The target was a short-chain alcohol dehydrogenase-like protein from Pseudomonadota.

Target sequence: MKLNNGFAKTPCVPLGIRVNAVCPHEINTPMIRSGFERRGLDPDKAVQELNKSVPLGRIAEPEDIADVIAFLASDEARYIAGETVEVTGAKPVSG

Starting minibinder: QSSSSGYYVEIKFKSGKTVTIRRDSRKPSKKELRELLREIRREVVENLENGETLLYLPVVLFEAD

This is the structural model for those sequences.
Amino acid sequence: MKLNNGFAKTPCVPLGIRVNAVCPHEINTPMIRSGFERRGLDPDKAVQELNKSVPLGRIAEPEDIADVIAFLASDEARYIAGETVEVTGAKPVSG
Amino acid sequence: QSSSSGYYVEIKFKSGKTVTIRRDSRKPSKKELRELLREIRREVVENLENGETLLYLPVVLFEAD
């Protein structure tokens, strides 16, 4: 029995509408850094540790995610529909 | 009232917040598309920096017939 409530992919909506999802992992934001500080951690050092866990060598910046979303909205992605794009720097998603 | 034809992008964050970016152009020029993509980037960056998160975010593009 599967108990994952991850959900069935949203079907492509008709009539020229493309729907895709973006699933990032850690993003370097003031929120994540404040969370480290509230835990008594040095945010610069904690981010460096997160970077080590990412095969591309760093966690994402908000701009990395924004660029993917803009690409998915562009005509260059006109044949991409109904997809979930993981934007993780090749970091494995763990459940 | 602006023309409703053209295209739009809808970005939904995990909190339920939705950003909708619309353009009235029925056949956008390359320049207009560049401006749209720049606005998308700006909105995403600002919302992520303000504490929004993404879960399963539909990116919706509607082309006018």

Every structure and binding effect here came from a prediction model, not from the bench.

## Candidate 1: V45Y/E49V/L57Y/F62Y

The starting design was our first template. Its V45 touched target P62 and E63, its E49 sat near the like-charged E63, and its L57 and F62 touched target I69 and I17, respectively.

The prediction for V45Y/E49V/L57Y/F62Y was a far looser binder, with no reliable placement on the target. Three bulky tyrosines may have crowded the interface, but no single mutation could be blamed.

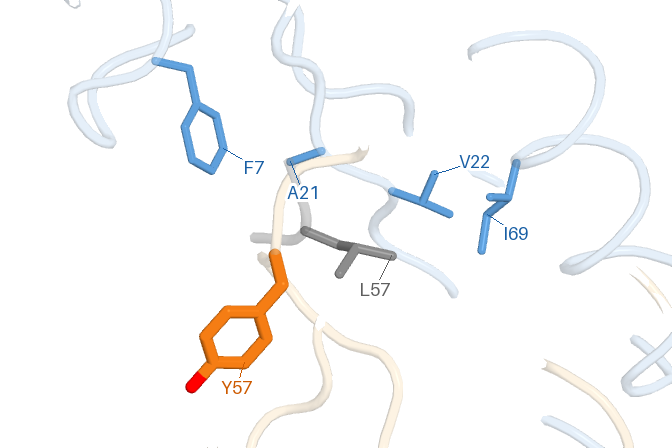
L57Y beside target F7, A21, V22 and I69, with the old side chain gray, the new one orange and target residues blue. Dashes in these pictures mark polar contacts in a single prediction; the description keeps to bonds found in a majority of the models.

## Candidate 2: R41E

On the binder's helix, R41 lay against target A66 and A70 and formed a salt bridge with D67.

Relative to the template, R41E greatly weakened the predicted association. No dependable complex emerged, probably because reversing the charge turned attraction to D67 into repulsion.

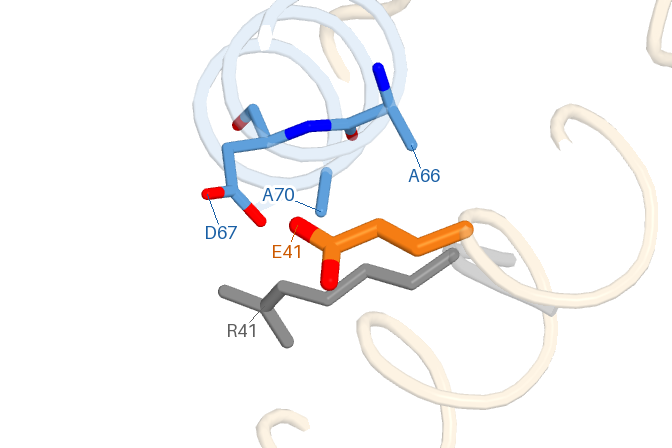
R41E beside target A66, D67 and A70.

## Candidate 3: V45R

One helical turn along, binder V45 rested on target P62 and E63.

In this binder, V45R sharply reduced predicted binding, leaving the pose uncertain. Arginine might have paired with E63, but this spot seemed to need a compact hydrophobic side chain.

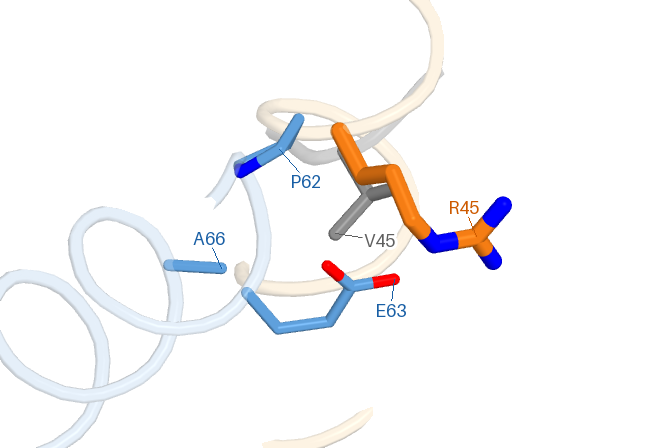
V45R beside target P62, E63 and A66.

## Candidate 4: V59A

In the binder's third strand, V59 made a backbone hydrogen bond with target N20 and touched I69.

With V59A, the modelled hold on the target was about unchanged, and the template stayed. Alanine lost the I69 contact but kept the hydrogen bond, suggesting that valine's side chain had added little.

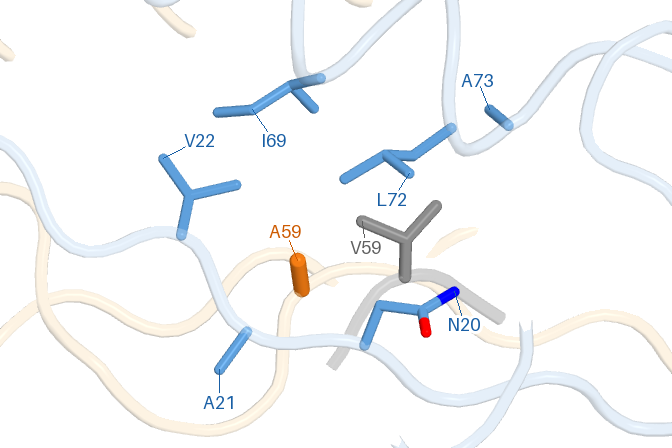
V59A among target N20, A21, V22, I69, L72 and A73.

## Candidate 5: V44L/L48I/G51A/F62Y

In the binder's helix, V44 touched target A66 and I69, and L48 touched I27, P62 and I65. The binder's loop residue G51 grazed target M31, and its F62 met I17.

Should the binder carry V44L/L48I/G51A/F62Y, the model said, its affinity would fall steeply. No trustworthy pose remained. Even conservative swaps can spoil a close fit, though these four could not be separated.

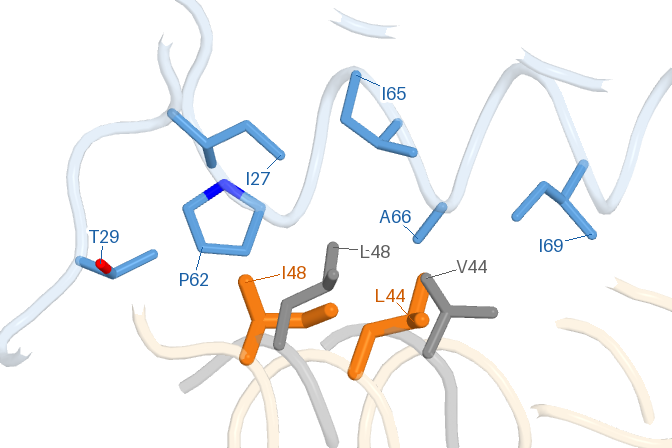
L48I and V44L near target I27, P62, I65, A66 and I69.

## Candidate 6: L54P/Y56S/L57V/V59T

Binder loop residue L54 touched target P24. In the following strand, Y56 had no steady partner, L57 and V59 touched target I69, and V59 bonded to N20.

L54P/Y56S/L57V/V59T was predicted to bind more tightly and became the template. The pose shifted, and binder V57 took over the backbone bond to target N20. Binder P54 still touched P24, S56 and T59 only brushed the target's strand, and F62 lost its packing against I17. The realigned strands may have paired better, but the credit belonged to the group.

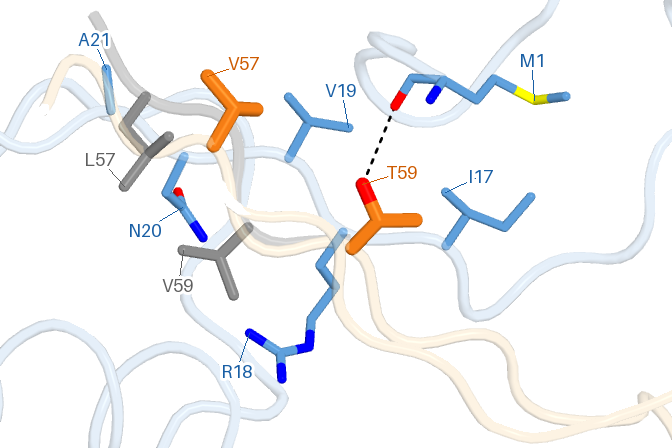
V59T and L57V along target I17 through A21.

## Candidate 7: N50E

Binder N50, late in the helix, had no lasting contact with the target.

Relative to the template, N50E severely weakened the computed association, and the binder could not be placed with confidence. The contacts did not explain why.

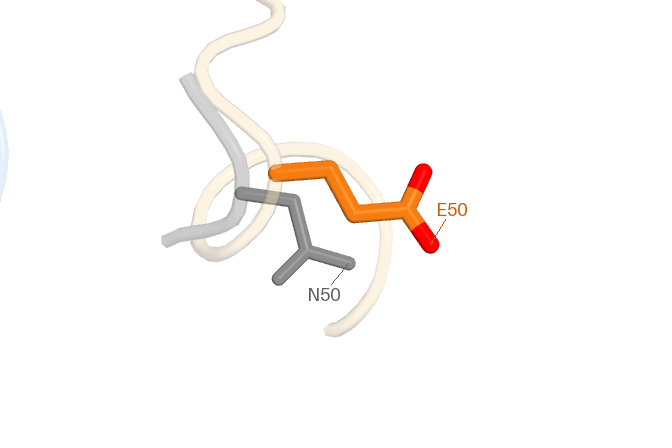
N50E, with no target residue close enough to draw.

## Candidate 8: Y7R

Y7, in the binder's first strand, also lacked a steady target partner.

In this binder, Y7R boosted predicted binding, and it was carried forward. Arginine formed a salt bridge with target D75, while binder L37 gained contact with A73. The new charge pair was the likely reason.

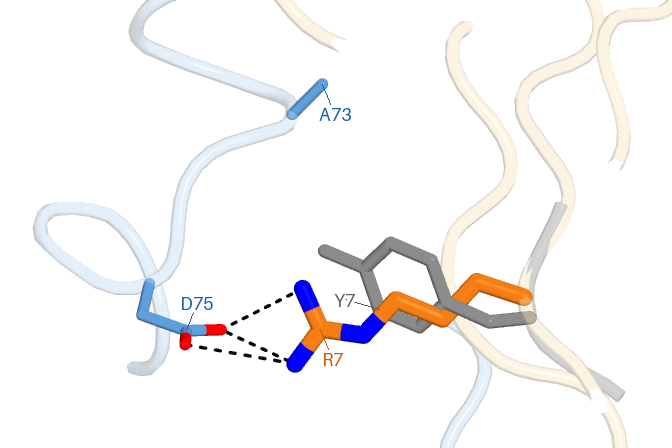
Y7R beside target A73 and D75.

## Candidate 9: L61E

In the third strand, binder L61 now leaned on target I17.

With L61E, the modelled hold loosened. Glutamate merely grazed target G16, and binder L37 lost A73. Binder R23 gained a salt bridge with target D75, apparently too little to repay the lost hydrophobic packing.

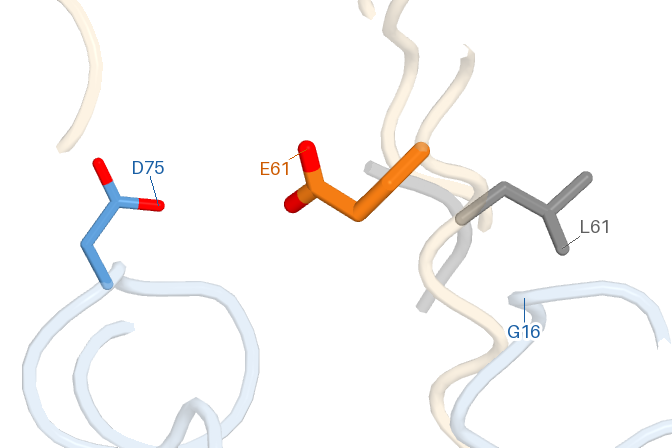
L61E near target G16 and D75.

## Candidate 10: Y8R/E49T/S56L/D65E

Binder E49 touched target P30 and P62, close to the target's acidic E63. Binder Y8, S56 and D65 skimmed target I17, V22 and L15, respectively.

Were the binder to carry Y8R/E49T/S56L/D65E, its predicted affinity would hold about steady, so the template stayed. T49 kept only P30, L56 brushed the target's strand, and R8 and E65 had no steady partners. Relief from repulsion may have offset the lost packing.

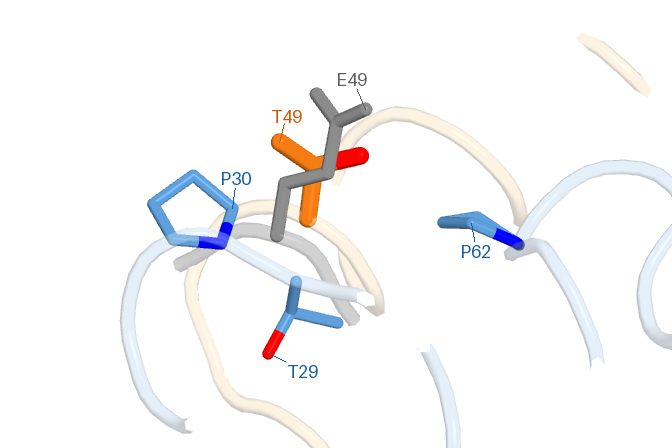
E49T beside target T29, P30 and P62.

## Candidate 11: L37V

From the binder's helix, L37 reached target A70, A73 and S74.

L37V was predicted to bind more loosely than the template. Valine scarcely reached A70, and neighboring helix contacts rearranged. It was probably too short to fill the space over these small target residues.

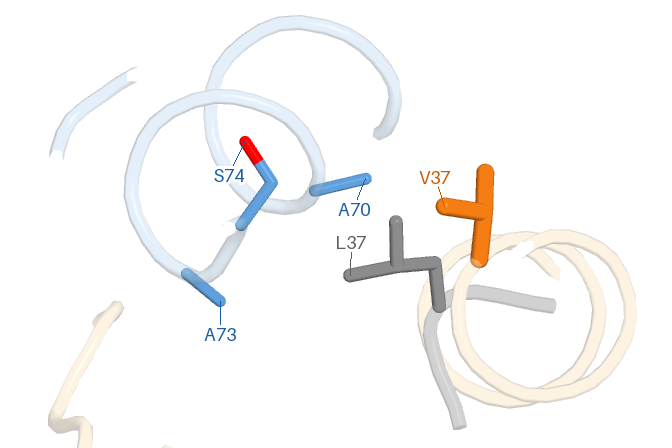
L37V facing target A70, A73 and S74.

## Candidate 12: L55M/P58G/E63L/A64I

In the binder's third strand, L55 lightly touched target V22, C23, P24 and I69, and P58 sat against A21. In its tail, E63 grazed target L15, and A64 had no steady contact.

Relative to the template, L55M/P58G/E63L/A64I weakened the predicted association. M55 gained a backbone hydrogen bond with target V22, but G58 only skimmed R18 and V19, and neither new tail residue engaged. Glycine may have made the strand too flexible, though it was never tried alone.

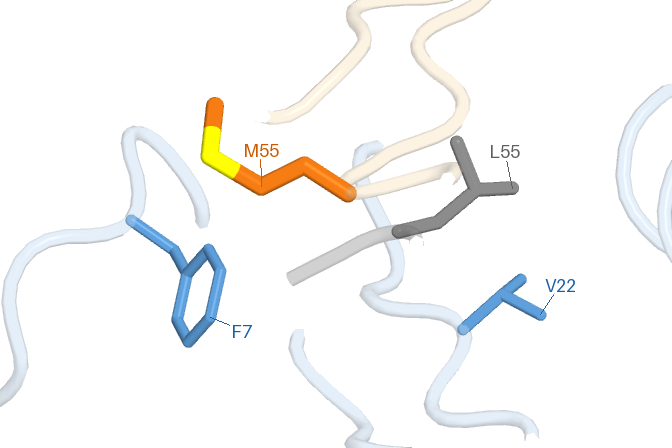
L55M beside target F7 and V22.

## Candidate 13: E49R/L55I/F62K/E63A

Binder E49 still touched target P30 and P62, near target E63. The binder's L55, F62 and E63 made only glancing contacts, around target V22, I17 and L15.

In this binder, E49R/L55I/F62K/E63A reduced computed binding. R49 kept P62 and formed a salt bridge with target E63, while the other three touched little or nothing. Binder R41 traded packing on target A70 for D67, and binder L37 lost A73. Lost packing may have outweighed the new charge pair.

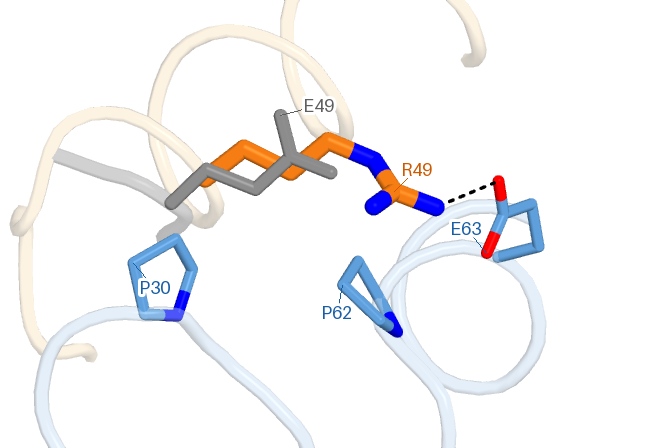
E49R beside target P30, P62 and E63.

## Candidate 14: D65Y

The binder's terminal residue, D65, just brushed target L15.

With D65Y, the predicted hold loosened. Tyrosine hydrogen-bonded to target D75, and the pose shifted, perhaps at a greater cost than the bond returned.

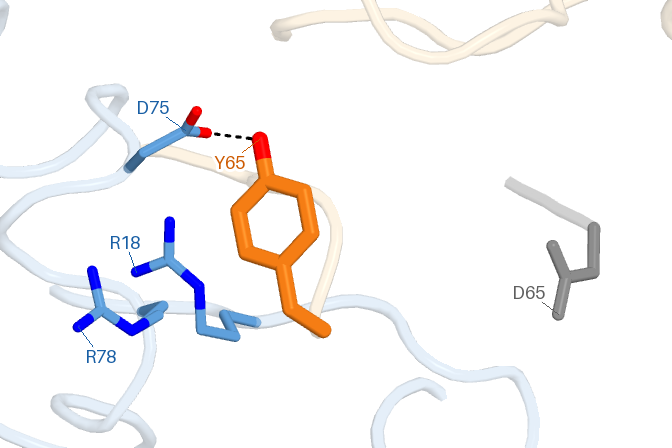
D65Y near target R18, D75 and R78.

## Candidate 15: Y8E/F62Y/E63L/D65Q

Binder strand residues Y8 and F62 and tail residues E63 and D65 all made faint contacts within target L15 to I17.

Should the binder carry Y8E/F62Y/E63L/D65Q, its affinity was expected to drop sharply. Y62 settled against target R18, the other three had no steady partners, and binder L37 and R41 lost A73 and A70, respectively. Poorer helix packing may have contributed, but the contacts did not explain so large a fall.

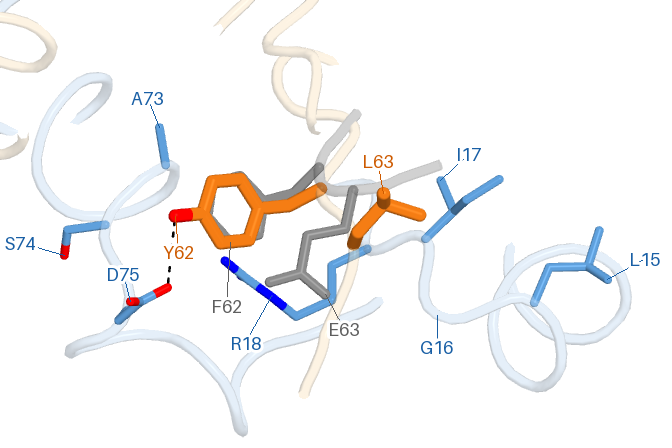
F62Y and E63L near target L15 through R18 and A73 through D75.

## Candidate 16: P58E

Binder P58, midway along the third strand, rested against target A21.

P58E was predicted to bind far more tightly and became the template. Glutamate lay against target I17 and V19, and binder L55 gained a backbone bond with V22. Binder I40 and V44 picked up target I69 and I65, while L37 lost A73 and E49 lost P62. No new salt bridge appeared, so charge was an unlikely explanation. Proline restricts the backbone and lacks an amide hydrogen, and replacing it probably allowed more regular strand pairing. Glycine had also removed the proline, in candidate 12, but offered no side chain for packing.

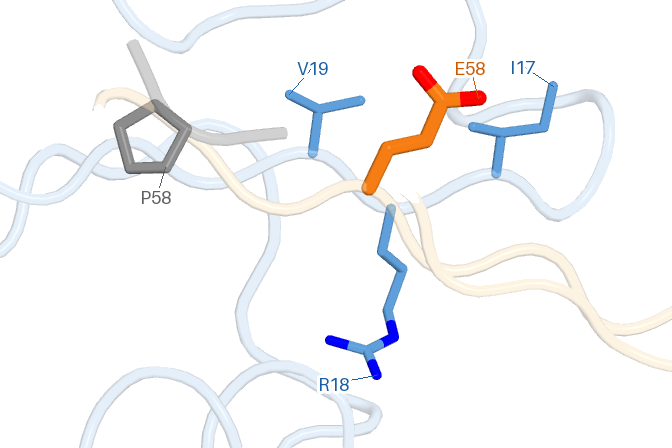
P58E beside target I17, R18 and V19.

## What this target wanted

The best design was candidate 16, carrying Y7R/L54P/Y56S/L57V/P58E/V59T. It was predicted to bind far better than the start, with a confidently modelled interface.

Final sequence: QSSSSGRYVEIKFKSGKTVTIRRDSRKPSKKELRELLREIRREVVENLENGETPLSVETVLFEAD

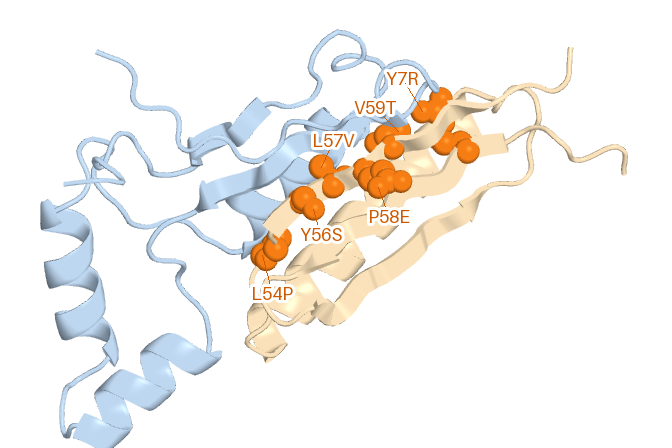
The final complex, with the target pale blue, the binder pale orange and side chains that differ from the start as orange spheres.

The predictions favored a closely fitted binder helix, with hydrophobic L37, I40, V44, V45 and L48 covering the target from P62 to S74, helped by binder V9 and I11. Position 37 did better with leucine's reach, and position 45 with compact valine. Arginines at binder positions 41 and 7 matched target D67 and D75.

They also favored a paired strand, with binder L55, V57 and T59 making backbone bonds to target V22, N20 and R18. Binder V57 added packing against target I69 and L72, while E58 and V60 covered I17. Position 58 seemed best served by a non-proline residue long enough to pack.

The predictions argued against glutamate at binder positions 41, 50 and 61, arginine at 45, valine at 37 and tyrosine at 65. Every candidate containing F62Y fared far worse, although that mutation was never isolated. And a new salt bridge or hydrogen bond was no guarantee of better predicted binding when packing or pose changed with it.